Side-chain replacements in a nanobody against a DUF433 protein

The target is a bacterial DUF433 domain-containing protein.

Target sequence: MIEKSYVEKREGGYWVADSRVSLDSIVYAFLEGHTAESIQQSFPVLTLEQVYGSITYYLANGESIDAYLQEQQAAFEALKDKLRRRHPQMAQRMAEIKQQRQAAQA

Starting nanobody, numbered sequentially along the chain: DVQLQESGGGLVQAGGSLRLSCAASGSISDFYAQGWWRQAPGKEREFVARITKFGNPGLADSVKGRFTISIDSAENTLALQMNRLKPEDTAVYYCFAVRIVSYWGQGTQVTVSS

In silico complex, binder last:
């Protein structure tokens, strides 16, 4: 019987227990086909046990964690989209300034 | 034991499209995720796309808006639709599937000519 908890839910997110590593990071790497050993090498603060425990948590709670990750991704994409809108405005302004400089030099 | 077989690779002009498929010997419902990695000559393997068993797709930034990953429920196969292809997309594309460990195909060559 396993009596350890490998995943903590806090501040609206899921975290590897006794660490500052998000469950999101471990699960994304797992879903991209990385081995537990490769994941542990990317997060050397974690033990291999913590990595396997986090993966097992996902295997046992996959539907709810997948929904949670989808919500997190949607929020992240919304932020990126907001920044992208600002970026075209800056690119347009820089193009206008460049054109004005070229005309003045003629 | 799981075997994966890619198909649909080939030569295409820049701006063109290709559709890759991956067939599995076992049930697709047993996998937590399925997807694609690619490797160009002299480069490290690069994640392209995956879809979870719950239908949640994830794509690399370099292919967002151009590539679509899906499962064909009628044929129980994984597909990658690749549109607006660029020479930079030239690589061997590997199908993968995830249970506790990962399973990988042998790869299919995609060549995009300028």
């Amino acid at each position: 019987m396993i009596e350890k908890s490998y995943v903590e839910k806090r501040e609206g997110g899921y975290w590897v227990a006794d660490s500052r590593v998000s469950l999101d990071s471990i699960v994304y790497a797992f879903l991209e086909g990385h081995t537990a050993e490769s994941i542990q090498q990317s997060f050397p603060v974690l033990t291999l046990e913590q990595v396997y425990g986090s993966i097992t948590y996902y295997l046992a709670n996959g539907e709810s964690i997948d929904a949670y990750l989808q919500e997190q991704q949607a929020a992240f994409e919304a932020l990126k989209d907001k920044l992208r809108r600002r970026h075209p405005q800056m690119a347009q302004r820089m193009a206008e300034i460049k054109q004005q400089r070229q005309a003045a030099q003629a | 034991d799981v075997q994966l077989q890619e198909s649909g690779g080939g030569l295409v002009q820049a701006g063109g499209s290709l559709r890759l498929s991956c067939a599995a010997s076992g049930s697709i419902s047993d996998f937590y995720a399925q997807g694609w990695w690619r490797q160009a000559p002299g480069k490290e393997r690069e994640f392209v796309a995956r879809i979870t068993k719950f239908g949640n797709p994830g794509l690399a930034d370099s292919v967002k808006g151009r590539f679509t990953i899906s499962i064909d429920s009628a044929e129980n196969t994984l597909a990658l639709q690749m549109n607006r292809l660029k020479p930079e997309d030239t690589a061997v594309y590997y199908c993968f599937a995830v249970r506790i460990v990962s399973y990988w195909g042998q790869g299919t060559q995609v060549t995009v000519s300028s």

All structures and binding outcomes here come from computation, and none has been measured at the bench.

The first variant makes two replacements in the binder, Tyr32Phe in CDR1 and Asn56Ser in CDR2. Tyr32 rests on target Leu59 and hydrogen-bonds to its backbone, while Asn56 lies against target Gln70. After these replacements, the binder is predicted to bind far more loosely, and it has no reliable placement. Losing the tyrosine hydroxyl or shortening residue 56 could matter, but the two cannot be separated. The starting design remains the incumbent, the best design so far and the basis for the next variant.

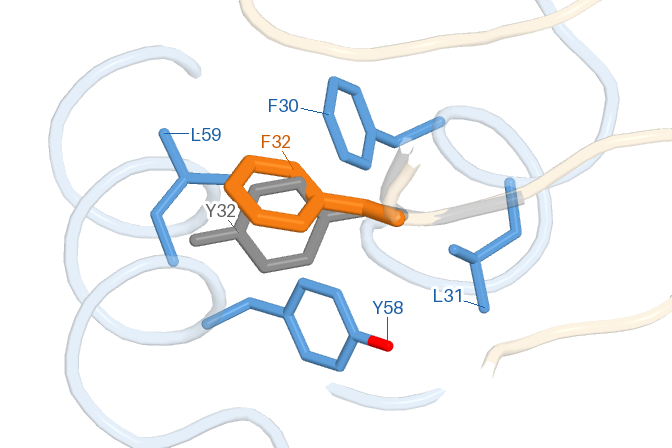
Tyr32Phe, overlaid on the earlier pose near target Phe30, Leu31 and Leu59, with the old side chain gray, the new one orange and target residues blue. Throughout, dashed lines are the polar contacts of just the one model drawn; the description keeps to bonds found in a majority of the models.

Phe96Leu changes a CDR3 residue whose ring lies against target Glu32 and Gly33. Its predicted effect on binding is unfavorable. Leucine only grazes those residues, and binder Tyr32 loses its hydrogen bond. New contacts from binder Trp37 to target Glu32 and binder Asp61 to target Lys98 do not make up the difference. A flat ring probably covers this stretch better than a branched chain.

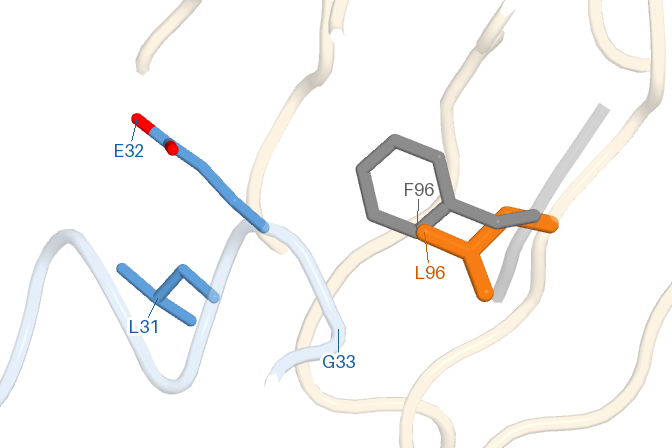
Phe96Leu beside target Leu31, Glu32 and Gly33.

Also in CDR3, Ser102 touches target Gly33 and hydrogen-bonds to its backbone. With Ser102Thr, the computed result is about neutral for binding, and the incumbent stays. Threonine keeps both interactions, presumably because it offers a hydroxyl at the same reach. The hydrogen bond from binder Tyr32 disappears again, here at no evident cost.

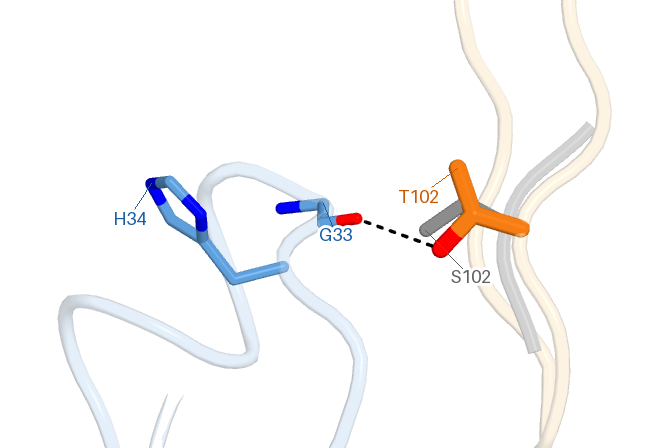
Ser102Thr beside target Gly33 and His34.

Ser102Asn puts an amide in place of the same hydroxyl at target Gly33. After this replacement, the binder is expected to bind more loosely. Asparagine still touches Gly33 and bonds to its backbone, and binder Tyr32 loses its bond just as it does with threonine. The contacts therefore do not explain the difference, though the longer side chain may fit less comfortably.

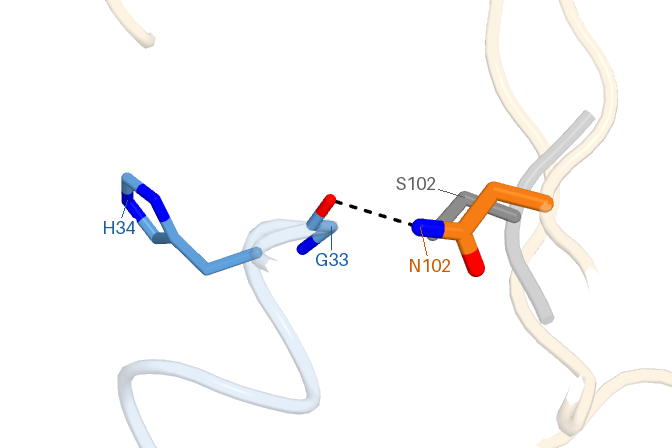
Ser102Asn beside target Gly33 and His34.

Thr52His alters a CDR2 residue that touches target Leu31 and Asp66 and hydrogen-bonds to the latter. The modelled effect on binding is strongly unfavorable, and no trustworthy complex emerges. Threonine offers a methyl group suited to leucine and a hydroxyl suited to aspartate, all in a small volume. An imidazole ring is probably too bulky to do both jobs.

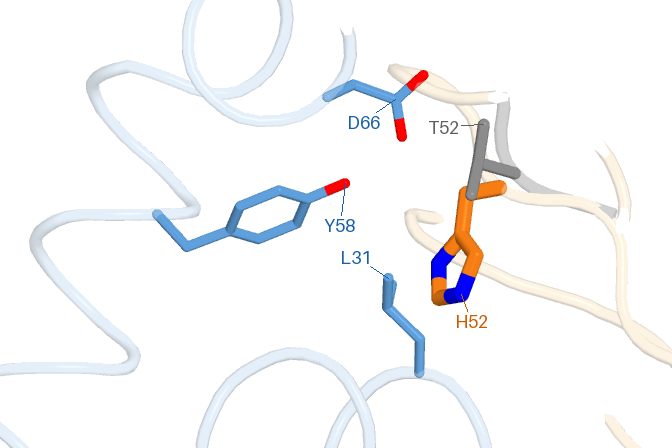
Thr52His, overlaid on the earlier pose near target Leu31, Tyr58 and Asp66.

The next variant combines Ala33Pro in CDR1 with Phe96Ile. Binder Ala33 sits against target Leu31, and Phe96 covers target Glu32 and Gly33. The predicted result is much weaker binding, with the binder's position left uncertain. Isoleucine lacks the ring, as leucine does, and proline may distort the backbone near target Leu31. Either or both could be responsible.

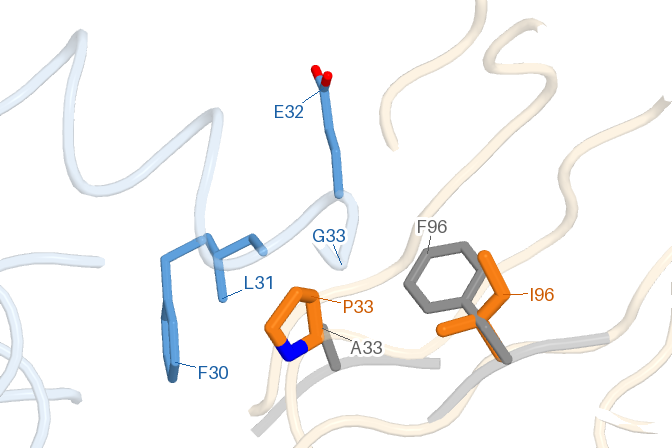
Ala33Pro and Phe96Ile, overlaid on the earlier pose near target Phe30, Leu31, Glu32 and Gly33.

Tyr32Asp exchanges the aromatic side chain on target Leu59 for a short acidic one. After this replacement, the binder is predicted to bind far more loosely, and it finds no dependable pose. One plausible reason is the cost of stripping water from a carboxylate next to leucine, on a target face that already carries several acidic residues.

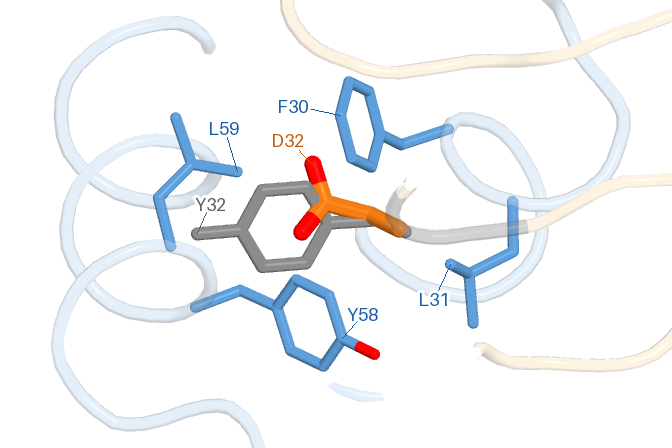
Tyr32Asp, overlaid on the earlier pose near target Phe30, Leu31, Tyr58 and Leu59.

Thr52Arg and Phe96Arg together replace the threonine at target Leu31 and Asp66 and the ring at target Glu32 and Gly33. Their computed effect on binding is strongly unfavorable, with no credible placement. Each arginine replaces a residue next to an acidic partner, but opposite charges help only if the side chains fit. Crowding at 52 or loss of the ring at 96 may be the cause.

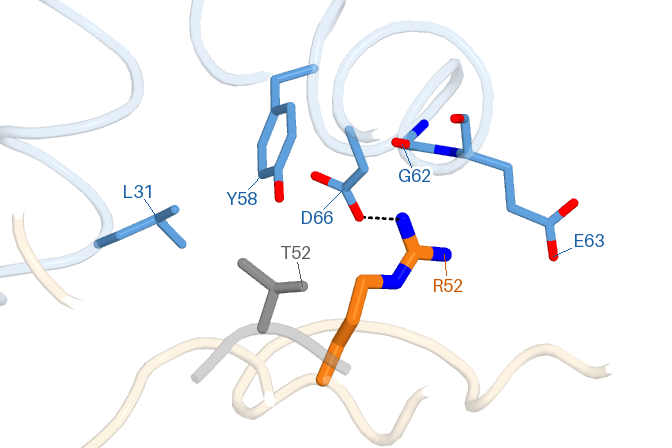
Thr52Arg, one of the two replacements, near target Leu31, Tyr58 and Asp66.

Arg50Asn shortens a CDR2 residue that leans on target Leu31. The expected result is a large loss of binding, and the complex cannot be modelled with confidence. Arginine has a hydrocarbon stem as well as a charged tip, and asparagine probably lacks the length to cover the leucine in the same way.

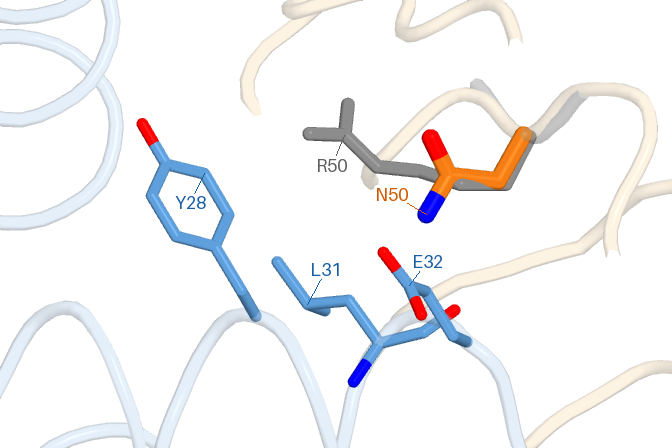
Arg50Asn, overlaid on the earlier pose near target Tyr28, Leu31 and Glu32.

In CDR3, Val98 rests against target Phe30, and Val98Ala removes two of its carbons. After this replacement, the binder is predicted to bind far more loosely. Alanine makes only glancing contact with target Phe30 and Gly33. Binder Asn56 gains contact and a hydrogen bond with target Asp66, but that apparently cannot repay the lost hydrophobic packing.

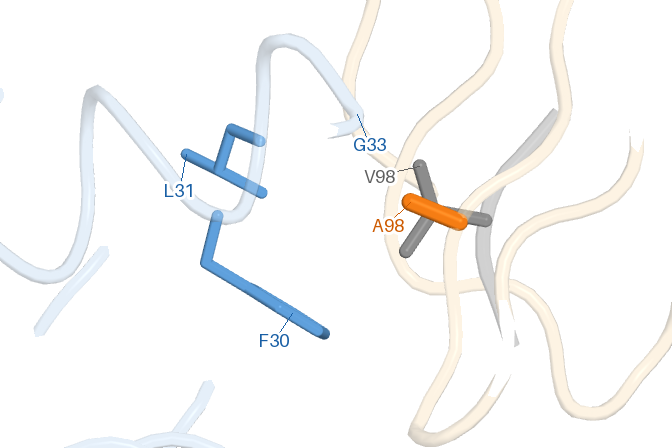
Val98Ala beside target Phe30, Leu31 and Gly33.

Arg50Thr tries a small, branched residue in place of the arginine on target Leu31. Its modelled effect on binding is strongly unfavorable, again without a reliable pose. Threonine and asparagine are both short and uncharged, so the position seems to need reach, positive charge near target Glu32, or both.

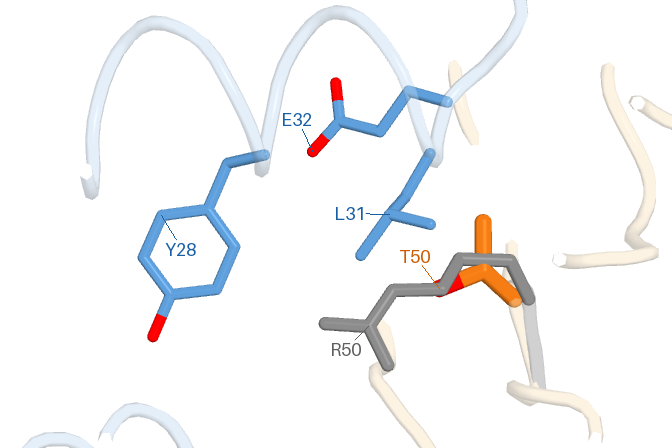
Arg50Thr, overlaid on the earlier pose near target Tyr28, Leu31 and Glu32.

Asn56Ile makes the CDR2 residue beside target Gln70 hydrophobic. The predicted result is unfavorable for binding. Isoleucine touches target Asp66 as well as Gln70, and binder Asp61 forms a salt bridge with target Lys98. However, binder Phe54 loses contact with Asp66 and binder Tyr32 loses its hydrogen bond. A nonpolar side chain may suit these polar partners poorly and disturb its neighbour in the loop.

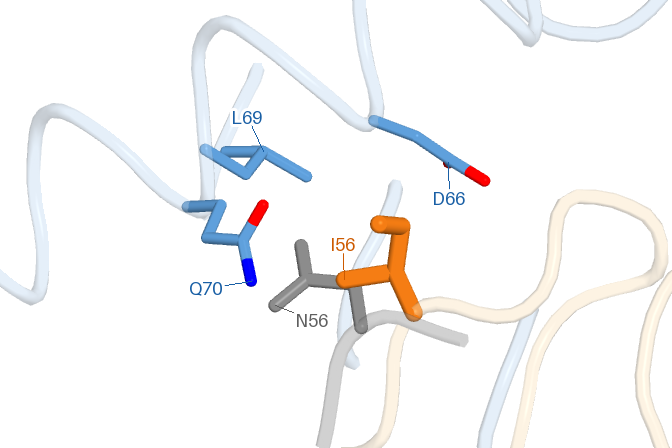
Asn56Ile beside target Asp66, Leu69 and Gln70.

That neighbour, Phe54, lies along a target helix, over Gly62, Glu63 and Asp66. After Phe54Leu, the binder is expected to bind far more loosely, and its placement is unresolved. Glycine has no side chain and leaves a shallow patch on a helix, which a flat ring probably fills better than leucine can.

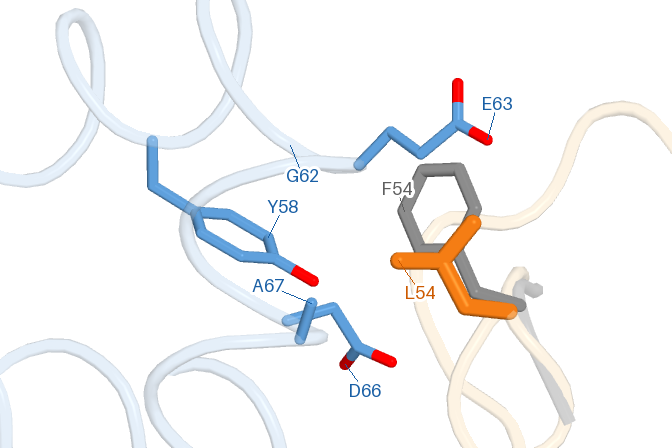
Phe54Leu, overlaid on the earlier pose near target Gly62, Glu63 and Asp66.

Another variant pairs Tyr32Asn with Arg99Lys in CDR3. Tyr32 has its packing and backbone hydrogen bond at target Leu59, while Arg99 only brushes target Phe30. The computed effect on binding is favorable, and this variant becomes the incumbent, carrying both replacements forward. Asn32 lightly touches target Phe30, Leu31 and Leu59, and Lys99 still only brushes Phe30. Binder Asn56 now touches and hydrogen-bonds to target Asp66, although binder Asp61 approaches the like charge of target Glu77.

These contacts do not clearly explain the gain, and neither replacement can take the credit alone. The tyrosine is dispensable in this setting, which suggests that the trouble with the similarly sized aspartate is its charge.

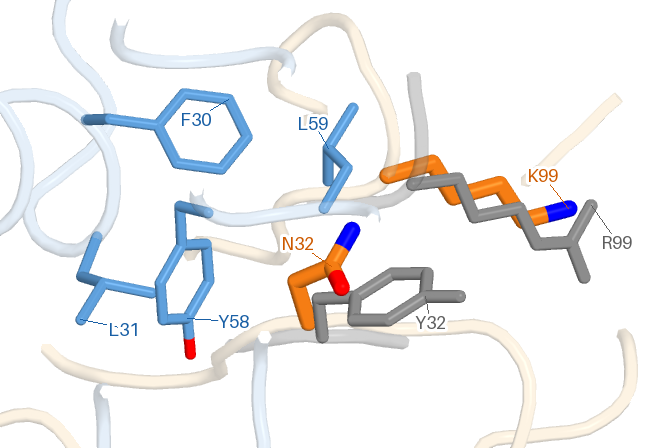
Tyr32Asn and Arg99Lys near target Phe30, Leu31 and Leu59.

On the new incumbent, Asn32Phe is combined with Thr52His. Asn32 makes light contact around target Leu59, and Thr52 spans target Leu31 and Asp66. The predicted result is a large loss of binding, with no dependable pose. Histidine at 52 does as much by itself in the starting design, so this variant says little about phenylalanine at 32.

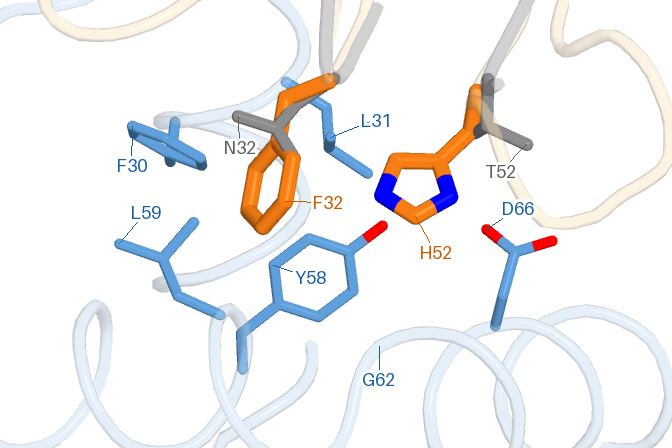
Asn32Phe and Thr52His, overlaid on the earlier pose near target Leu31, Leu59 and Asp66.

Thr52His is next paired with Ser102Thr, changing the binder's hydrogen-bond partners for target Asp66 and Gly33. After these replacements, the binder is expected to bind far more loosely, and it cannot be placed reliably. Since Ser102Thr alone is about neutral in the starting design, the histidine is the likelier cause.

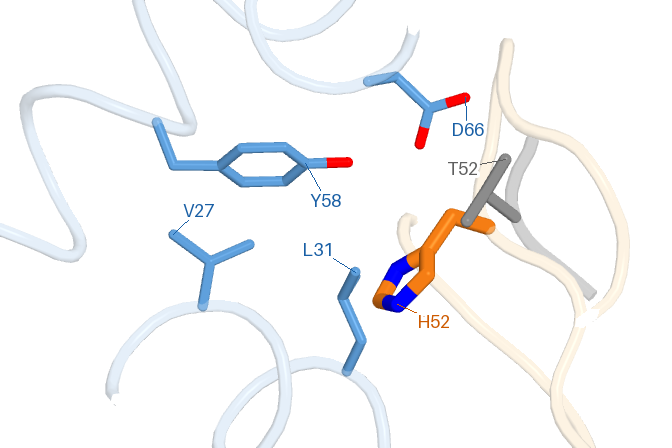
Thr52His, one of the two replacements, overlaid on the earlier pose near target Leu31, Tyr58 and Asp66.

Phe54Tyr and Ser102Tyr change the ring over target Gly62, Glu63 and Asp66 and the serine at target Gly33. Their modelled effect on binding is strongly unfavorable. Yet Tyr54 keeps its packing and adds a hydrogen bond to the backbone of target Glu63. Tyr102 touches target Phe30, Gly33 and His34, bonding to the backbones of Phe30 and His34 in place of Gly33, and binder Trp37 gains contact with target Glu32. More contacts need not mean a better fit. Strain or a buried hydroxyl might explain the loss, but neither tyrosine is tested alone.

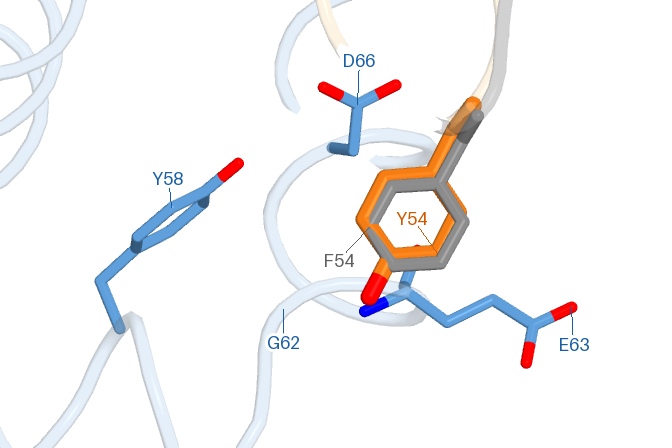
Phe54Tyr, one of the two replacements, beside target Gly62, Glu63 and Asp66.

Ile100Pro changes a CDR3 residue that only grazes target Phe30. The predicted result is tighter binding, and the replacement joins the incumbent. Proline sits against both target Phe30 and Leu59, and binder Phe96 gains contact with target Leu31, while binder Asn56 gives up its interactions with target Asp66. The compact ring probably suits this hydrophobic patch, and it may also hold the loop in a useful shape.

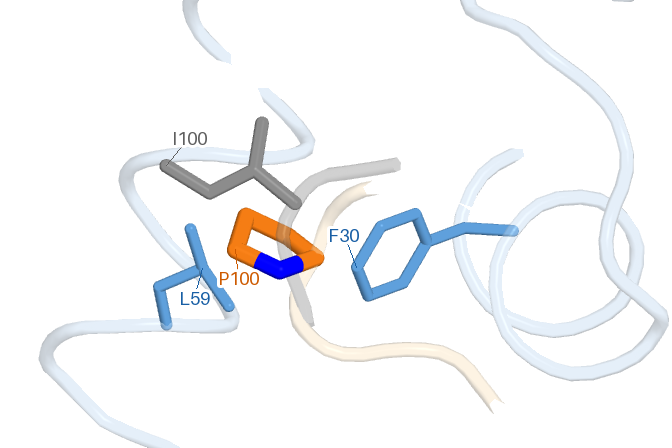
Ile100Pro beside target Phe30 and Leu59.

Asn32Arg is then combined with the reversal Pro100Ile. In the incumbent, Asn32 now rests on target Phe30, and Pro100 on target Phe30 and Leu59. After these replacements, the binder is predicted to bind about as before, so the incumbent stays. Arg32 lies against target Tyr58 and Leu59, Ile100 makes only faint contact, and the binder shifts. Binder Arg50 moves from target Leu31 to Tyr28 and Glu32, forming a salt bridge with the latter, and binder Thr52 loses its Leu31 contact and its bond to target Asp66. The new interactions may offset the loss of proline, though the shift makes attribution uncertain.

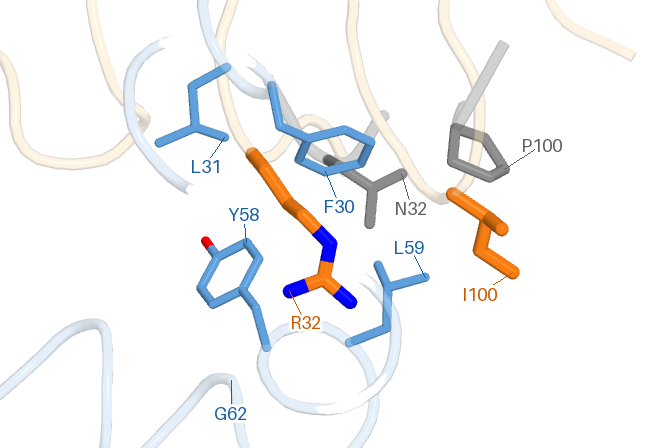
Asn32Arg and Pro100Ile near target Phe30, Tyr58 and Leu59.

The best design overall carries Tyr32Asn, Arg99Lys and Ile100Pro. It is predicted to bind far better than the starting nanobody, with moderate confidence in the modelled interface.

Final sequence: DVQLQESGGGLVQAGGSLRLSCAASGSISDFNAQGWWRQAPGKEREFVARITKFGNPGLADSVKGRFTISIDSAENTLALQMNRLKPEDTAVYYCFAVKPVSYWGQGTQVTVSS

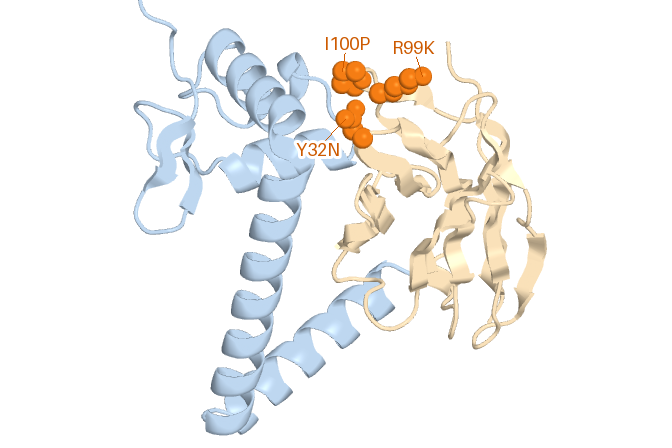
The whole final complex, with the target pale blue, the binder pale orange and the side chains that differ from the start shown as orange spheres.

The predictions favor a binder that covers target Phe30, Leu31 and Leu59 with close hydrophobic packing. Binder Val98 and Pro100 serve Phe30, with the proline also reaching Leu59, while binder Ala33 and the long Arg50 lie on Leu31. Phenylalanine is favored at binder position 96, over target Leu31, Glu32 and Gly33, and at 54, over the helix at target Gly62.

On the polar side, the predictions favor threonine at binder position 52 for target Asp66, serine or threonine at 102 for the backbone of target Gly33, and asparagine at 56 beside target Gln70. Asparagine at 32 is favored in company with lysine at 99. Framework contacts persist, from binder Trp37 to target Glu32 and His34, Phe47 to target Glu32, and Lys64 to target Glu77, but their importance is untested.

The changes to avoid in the binder, by these predictions, are bulk at 52, short side chains at 50 and 98, leucine in place of either ring, aspartate at 32, isoleucine at 56 and asparagine at 102. Added hydrogen bonds or salt bridges do not by themselves make a better design against this target.